# Mutating a minibinder against a YadA C-terminal domain-containing protein

The target, a YadA C-terminal domain-containing protein from Burkholderiales (possibly one domain of it): MGAGSVANQDNTVSVGAPGSERRITNVAAGVNATDAVNVSQLNQVSSQIGDVQRLAYSGVAMAGALAGLPQVEAGKTFALGAGIGSYAGYTALAIGASAHVNRDTIIKFGVSTTTGSHTLINAGVGYSW

The starting design, a 79-residue minibinder: SDDELNSPEGRERRREIAAIGREALRIVKRNLKKNQKELKKVGDKDPKRAAELKAEISLDKIAIKIDKIFLAILAALDN

Predicted complex (target, then binder):
């Protein structure tokens, strides 16, 4: 196709040779399964991978922060707590409260946030005998 | 007990917990502003992304209210 191209495979288009590779410019974004993709489309996929990773790791950090919150002790009515979680370079802070509704039943609630722009809320109820 | 509540250790624990609560409040307020700005930028161009941002903004607002109550309770215990 271009000057100095090497085309040594059947049913192919060669635009260059080893060491003399050429760029293809002005490529529209691919639409159909057999279209070429351009660098803009690849960069978009790369960015989405980074966003998913940030979301997942932030979520783990927030869950870790919430998991570290102590709950109200036996014989006490209320507890307030705070915690920190860290995972894969992401740090989350959590706050929470728990209470005995009666001798056998505990309720708990928490909220966590991270600099990764996400918030997580949890709640629970436990019964023991 | 009132003795545990008013002890130097109890006051220190509450101060430590409040510090984390204040930092969490600062972070979630910043996240709220960031999510609101992003929602305005997205508009109607990406309805799925807009719905996700609206849900996140709702959670941020709830978290701010809860964090403020948490801090108010801690402050009341020091009085």
């Amino acid at each position: 196709m271009g000057a100095g191209s090497v085309a040594n495979q059947d049913n192919t288009v060669s635009v260059g040779a080893p060491g003399s590779e050429r760029r293809i410019t002005n490529v529209a974004a691919g639409v159909n399964a057999t279209d070429a993709v351009n660098v803009s489309q690849l960069n978009q996929v790369s960015s989405q991978i980074g966003d998913v990773q940030r979301l997942a790791y932030s979520g783990v950090a927030m869950a870790g922060a919430l998991a570290g919150l102590p709950q109200v002790e036996a014989g006490k009515t209320f507890a307030l707590g705070a915690g920190i979680g860290s995972y894969a370079g992401y740090t989350a802070l959590a706050i929470g409260a728990s209470a005995h509704v009666n001798r056998d039943t505990i309720i708990k609630f928490g909220v966590s946030t991270t600099t990764g722009s996400h918030t997580l809320i949890n709640a629970g109820v436990g019964y023991s005998w | 007990s009132d003795d545990e509540l008013n002890s130097p250790e109890g006051r220190e624990r509450r101060r430590e917990i409040a510090a984390i609560g204040r930092e969490a409040l600062r972070i979630v307020k910043r996240n709220l502003k960031k999510n609101q700005k992003e929602l305005k930028k997205v508009g109607d161009k990406d309805p799925k992304r807009a719905a996700e941002l609206k849900a996140e903004i709702s959670l941020d607002k709830i978290a701010i209210k809860i964090d403020k109550i948490f801090l108010a309770i801690l402050a009341a215990l020091d009085n």

The binder's second and third helices lie against the target's strands. One part of the site is largely hydrophobic, including target Leu80, Leu93, Ile95 and Phe109; another, from target Thr113 to Thr119, is polar. All structures and outcomes here come from computation, not from experiment.

## Candidate 1

Problem: How does the binder fare with Ile27→Thr/Leu74→His?

Solution: It comes out behind the starting design in the prediction. Ile27 rested on target Thr113, Thr114 and Thr115, and Leu74 on target Leu80. Both replacements are more polar and may weaken that packing, but the candidate cannot be placed reliably.

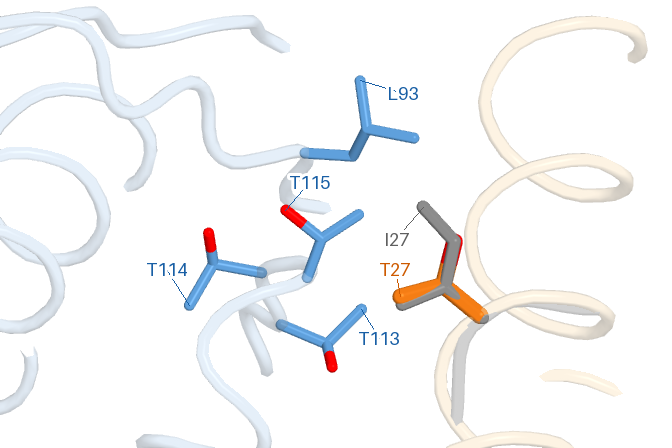
Ile27→Thr near target Thr113, Thr114 and Thr115, with the old side chain gray, the new one orange and target residues blue. The close-ups each come from a single predicted structure, whose polar contacts are dashed; the description keeps to bonds found in a majority of the models.

## Candidate 2

Problem: What follows from Glu56→His/Phe70→Glu?

Solution: The prediction puts it far behind. Glu56 touched target His118 and hydrogen-bonded to the target Thr119 backbone; Phe70 covered target Leu80, Gly81 and Ile95. A carboxylate plausibly suits that oily patch poorly, though no dependable arrangement emerges and either mutation could be responsible.

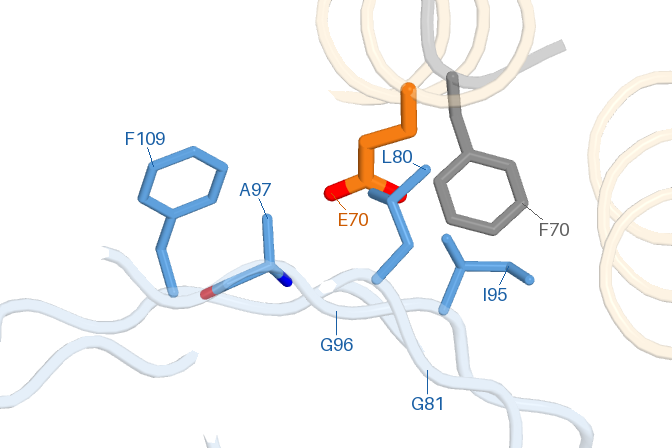
Phe70→Glu beside target Leu80, Gly81 and Ile95.

## Candidate 3

Problem: What does Ile66→Phe do?

Solution: It comes out far ahead and becomes the best design so far. Isoleucine reached only target Phe109, whereas the ring spans target Ile95, Gly96, Ala97, Phe109 and Val111. It probably fills the shallow space over the small glycine and alanine. Binder Leu59 and Ala63 also gain contacts, with target Ile121 and Val111 respectively.

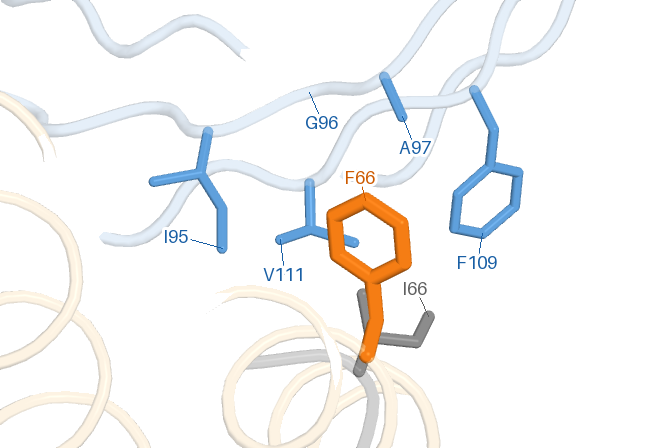
Ile66→Phe with target Ile95, Gly96, Ala97, Phe109 and Val111.

## Candidate 4

Problem: How does Ile62→Ser/Leu74→Phe compare with the best design so far?

Solution: It falls far behind. Serine gives up Ile62's contact with target Ile121, while Phe74 meets only target Leu80, as leucine did. Hydrophobic packing seems to be lost without compensation.

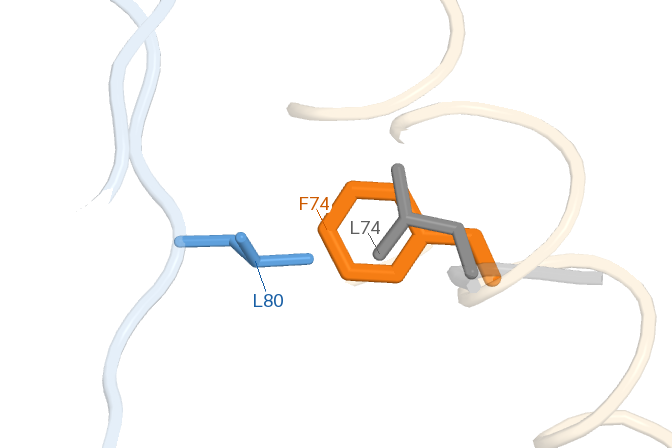
Leu74→Phe beside target Leu80.

## Candidate 5

Problem: What happens with Ile62→Phe?

Solution: The prediction is about level, so Ile62 stays. The ring keeps target Ile121 and adds target Phe109 and Val111, but binder Leu59 loses target Ile121 and binder Phe66 loses target Ala97. Gains and losses may cancel.

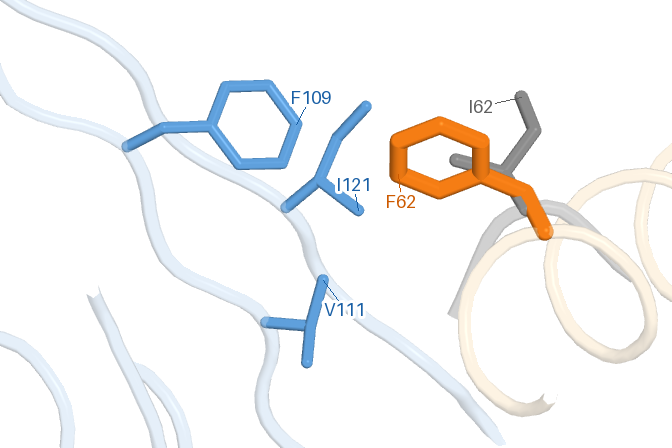
Ile62→Phe among target Phe109, Val111 and Ile121.

## Candidate 6

Problem: Where does Asn31→Trp/Lys34→Leu land?

Solution: Far behind, with no trustworthy placement. Asn31 hydrogen-bonded to target Thr113 and the target Thr114 backbone, while Lys34 grazed target Thr115 and Ser117. Bulky hydrophobic groups probably cannot reproduce this polar fit.

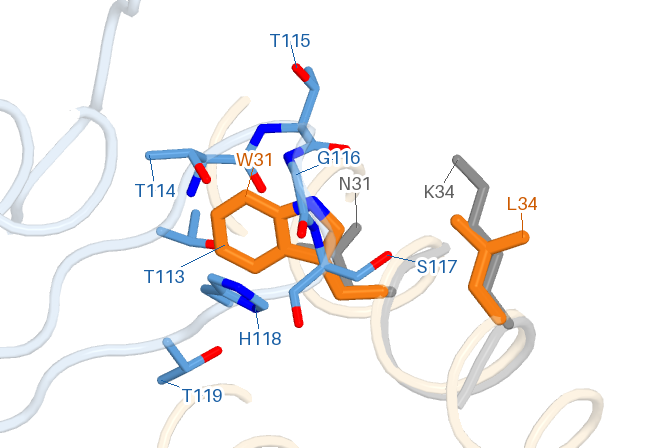
Asn31→Trp/Lys34→Leu, laid onto the earlier design's pose, near target Thr113 through Thr119.

## Candidate 7

Problem: What is the effect of Glu23→Phe/Asn31→Ala?

Solution: This pair comes out far behind, and its position on the target is uncertain. Glu23 lay against target Leu93, and alanine cannot make Asn31's side-chain hydrogen bonds. Candidates 6 and 7 both suggest that the asparagine matters, though neither isolates it.

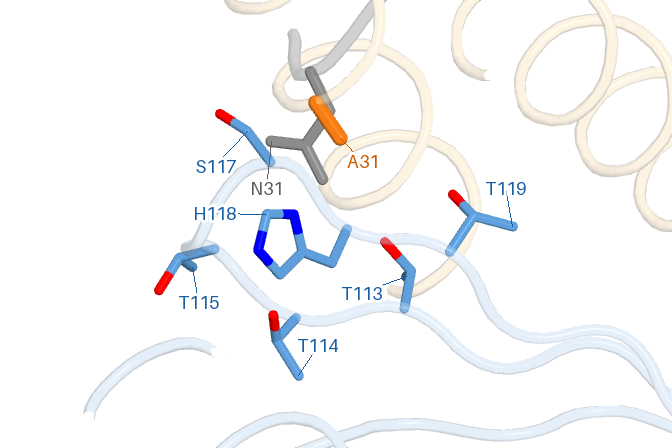
Asn31→Ala, overlaid on the earlier design's pose, near target Thr113, Thr114 and Ser117.

## Candidate 8

Problem: How does Leu59→Arg/Phe70→Tyr fare?

Solution: It moves ahead in the prediction, and both mutations are kept. Arg59 retains leucine's packing against target Thr119 and Ile121 and adds a hydrogen bond to that threonine's backbone. Tyr70 preserves the ring's contacts and bonds to the target Gly81 backbone. Binder Ile17 also gains target Leu80. Adding hydrogen bonds without sacrificing packing is the likely benefit, though the credit cannot be divided.

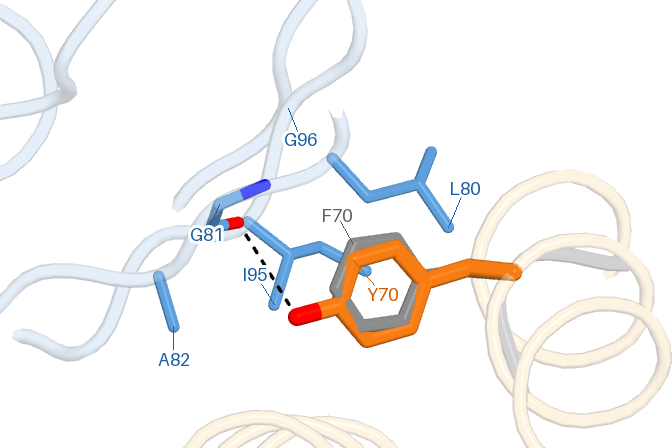
Phe70→Tyr with target Leu80, Gly81 and Ile95.

## Candidate 9

Problem: What comes of Ala24→Pro/Lys34→Pro?

Solution: The candidate drops far behind, without a convincing complex. Ala24 touched target Leu93, and Lys34 hydrogen-bonded to target Ser117. Proline lacks the backbone amide hydrogen that helices rely on, so two probably distort the second helix.

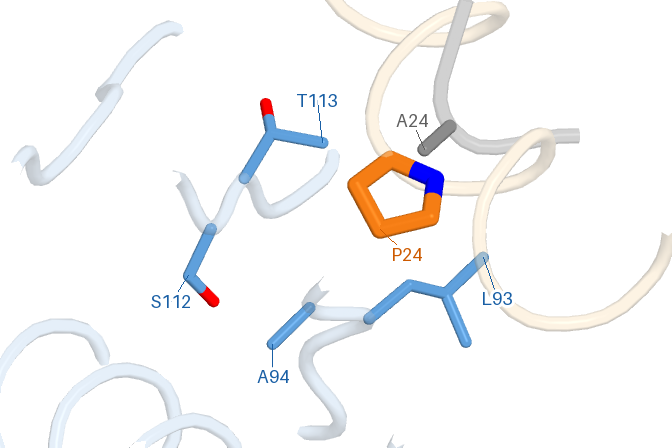
Ala24→Pro, laid onto the earlier design's pose, near target Leu93 and Thr113.

## Candidate 10

Problem: How does Asn35→Ala/Asp60→Leu compare?

Solution: It comes out behind. Alanine loses Asn35's faint contact with target Ser117, and Leu60 merely brushes target Thr119, where aspartate made a hydrogen bond. Binder Arg59 also loses that threonine, and binder Ala24 loses target Leu93. Disrupted polar pairing is a plausible cause.

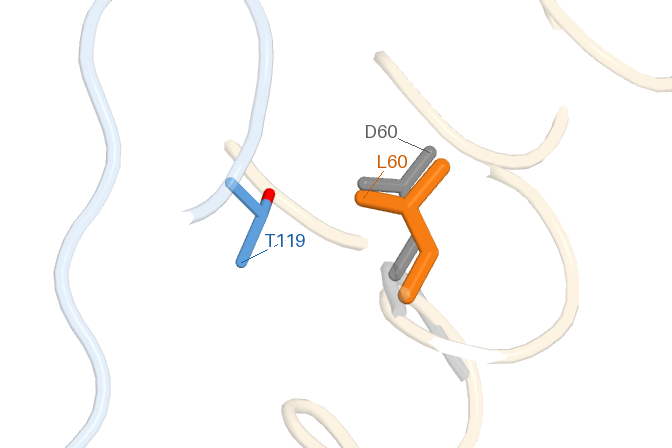
Asp60→Leu beside target Thr119.

## Candidate 11

Problem: What does Phe66→Gly/Tyr70→Phe do?

Solution: It lands far behind and cannot be positioned with confidence. Glycine removes the ring lying across target Ile95 and Phe109 and may loosen the helix. Phe70 lacks the hydroxyl for bonding to target Gly81.

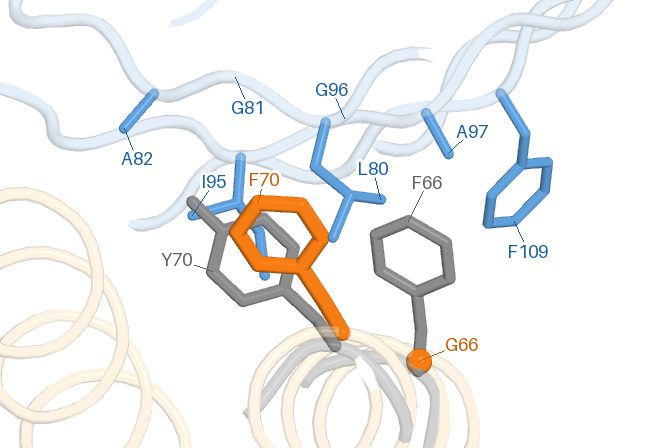
Phe66→Gly/Tyr70→Phe, overlaid on the earlier design's pose, with target Gly81, Ile95 and Phe109.

## Candidate 12

Problem: Where does Ile20→Val/Val28→Leu finish?

Solution: Ahead in the prediction, making it the best design so far. The smaller Val20 still meets target Ala82 and Leu93, while Leu28 keeps target Thr113 and extends to target Thr119. That reach may help, although the mutations are not separated. Binder Tyr70 loses its packing against target Gly81 but keeps the hydrogen bond.

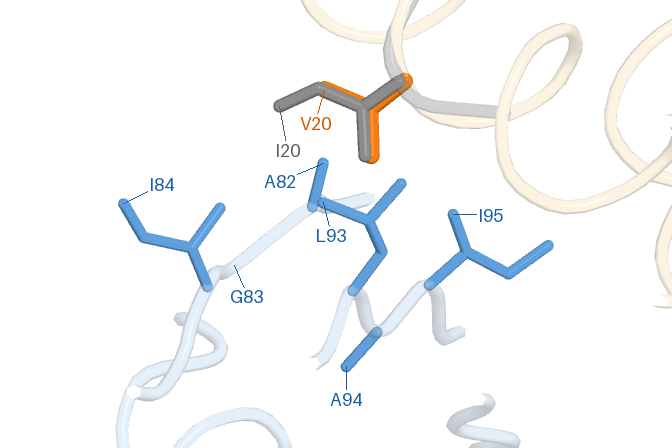
Ile20→Val near target Ala82 and Leu93.

## Candidate 13

Problem: What happens with Phe66→Trp/Tyr70→Arg?

Solution: The prediction leaves it far behind, with no reliable geometry. Both original rings lay against target Ile95 and its neighbours. Tryptophan may be too large there, and arginine brings charge to a nonpolar surface.

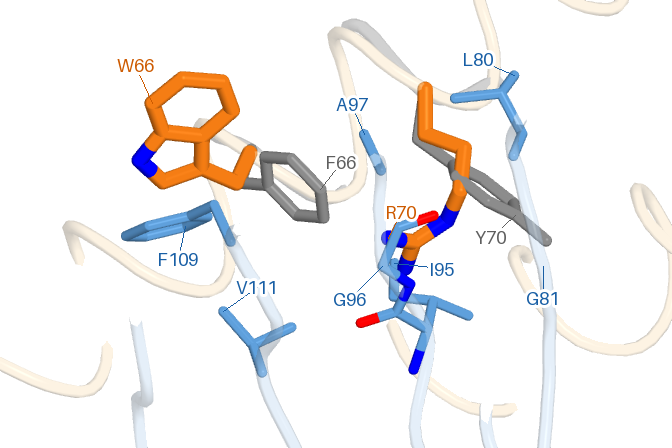
Phe66→Trp/Tyr70→Arg, laid onto the earlier design's pose, with target Leu80, Ile95 and Phe109.

## Candidate 14

Problem: What is the effect of Phe66→Tyr?

Solution: It comes out behind. The ring keeps most of its packing, except against target Ala97, and gains hydrogen bonds to the backbones of target Ala97 and Phe109. Burying a hydroxyl here may cost more than those bonds return.

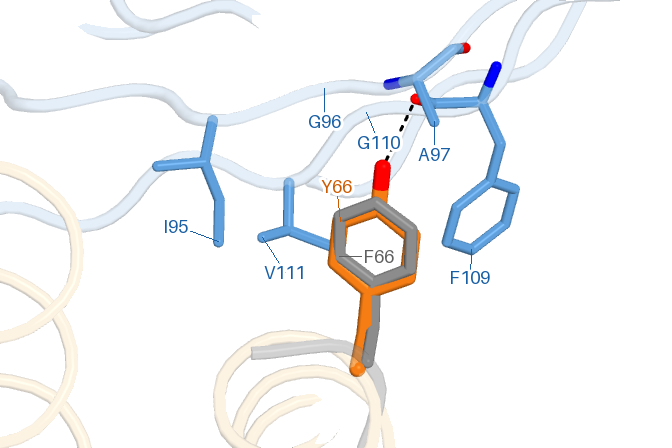
Phe66→Tyr among target Ile95, Ala97, Phe109 and Val111.

## Candidate 15

Problem: How does Ala24→Met/Phe66→Ala fare?

Solution: It finishes roughly even and is not adopted. Ala66 only skims target Phe109 and Val111. However, where Ala24 scarcely reached the target, methionine covers target Leu93 to Ile95 and Val111 to Thr113. New packing from the second helix appears to offset the missing ring.

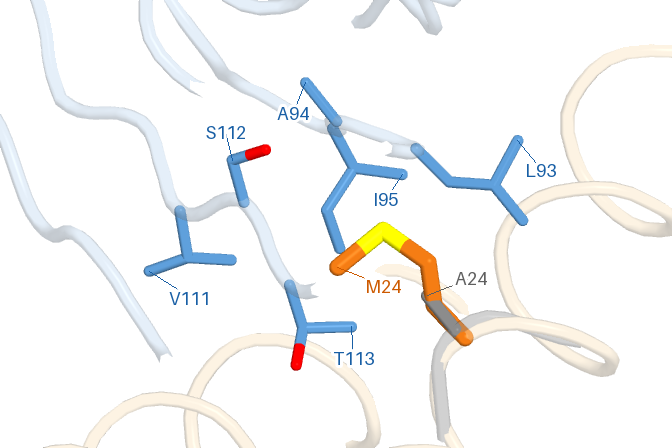
Ala24→Met with target Leu93, Ile95, Val111 and Thr113.

## Candidate 16

Problem: What follows from Glu56→Asp/Leu74→Glu?

Solution: The pair falls behind. Aspartate seems too short to keep Glu56's contacts with target His118 and Thr119. Glu74 still meets target Leu80 but sets a charge beside it, and binder Ile17 loses that leucine.

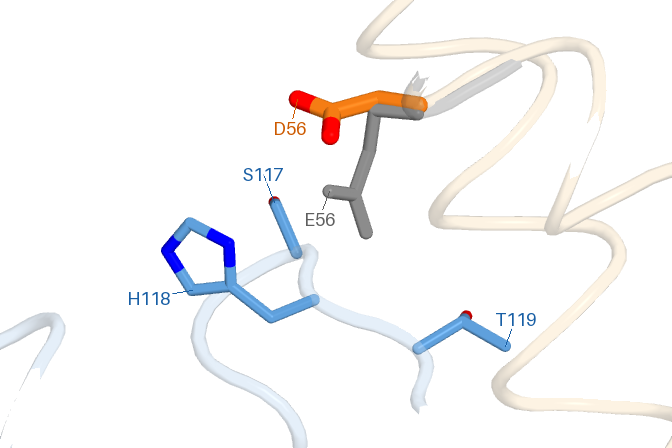
Glu56→Asp near target Ser117, His118 and Thr119.

## Candidate 17

Problem: Where does Asp60→Tyr/Tyr70→Val land?

Solution: Behind in the prediction. Tyr60 trades aspartate's hydrogen bond to target Thr119 for packing and bonds to the backbones of target Ser117 and His118. Val70 keeps target Leu80 and Ile95 but cannot bond to target Gly81. Binder Ile17 shifts from target Leu80 to Gly81, and binder Asn31 loses its hydrogen bonds. The losses apparently outweigh the gains.

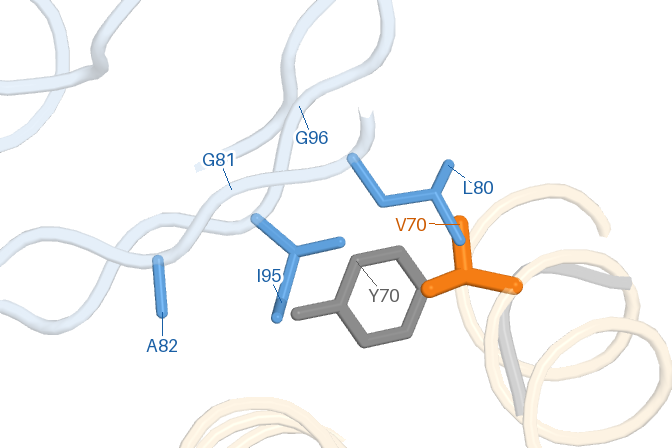
Tyr70→Val beside target Leu80, Gly81 and Ile95.

## Candidate 18

Problem: What does Glu23→Asp do?

Solution: It comes out about level, and Glu23 stays. The shorter side chain nearly loses touch with target Leu93, suggesting that this contact contributes little.

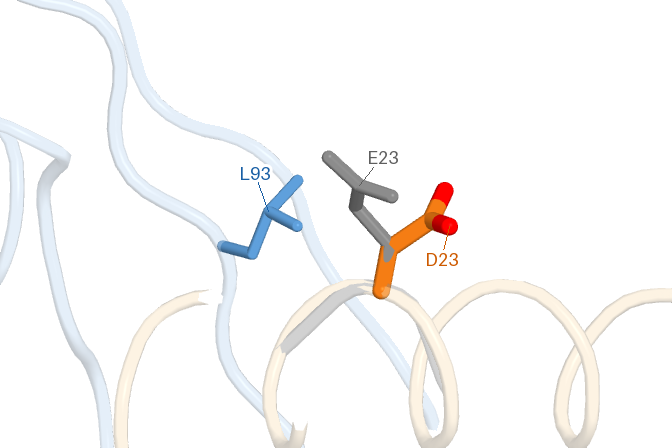
Glu23→Asp beside target Leu93.

## What the target wants from a binder

The best design overall is candidate 12, carrying Ile20→Val/Val28→Leu/Leu59→Arg/Ile66→Phe/Phe70→Tyr. It comes out far ahead of the start, with a confidently predicted interface.

Its sequence: SDDELNSPEGRERRREIAAVGREALRILKRNLKKNQKELKKVGDKDPKRAAELKAEISRDKIAIKFDKIYLAILAALDN

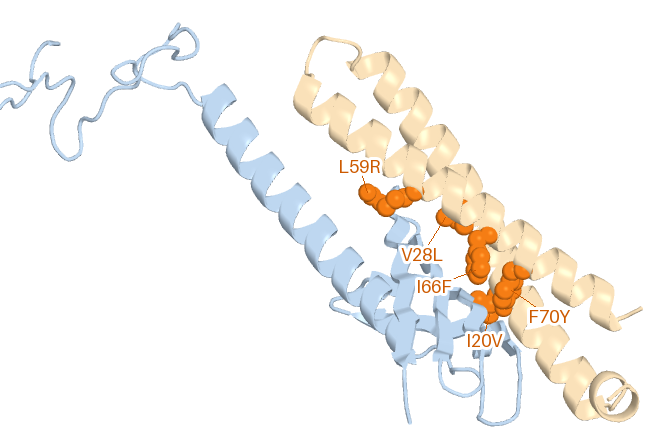
The final complex, with the target pale blue, the binder pale orange and side chains that differ from the start as orange spheres.

On the hydrophobic strands, the predictions favor phenylalanine at binder position 66, across target Ile95, Gly96 and Phe109, although methionine at 24 may compensate for its absence. They also favor designs with tyrosine at 70, bonding to the target Gly81 backbone, and nonpolar side chains at 62 and 74.

Along target Thr113 to Thr119, the favored design combines hydrogen bonds from binder Asn31, Glu56, Arg59 and Asp60 with packing from binder Ile27 and Leu28. Most of these preferences rest on paired mutations, so individual contributions remain uncertain.

The predictions argue against helical prolines, charges beside target Leu80, hydrophobic replacements for the polar contacts, and a hydroxyl on the ring at binder position 66. Extra contacts seem most useful when the existing packing and hydrogen bonds largely survive.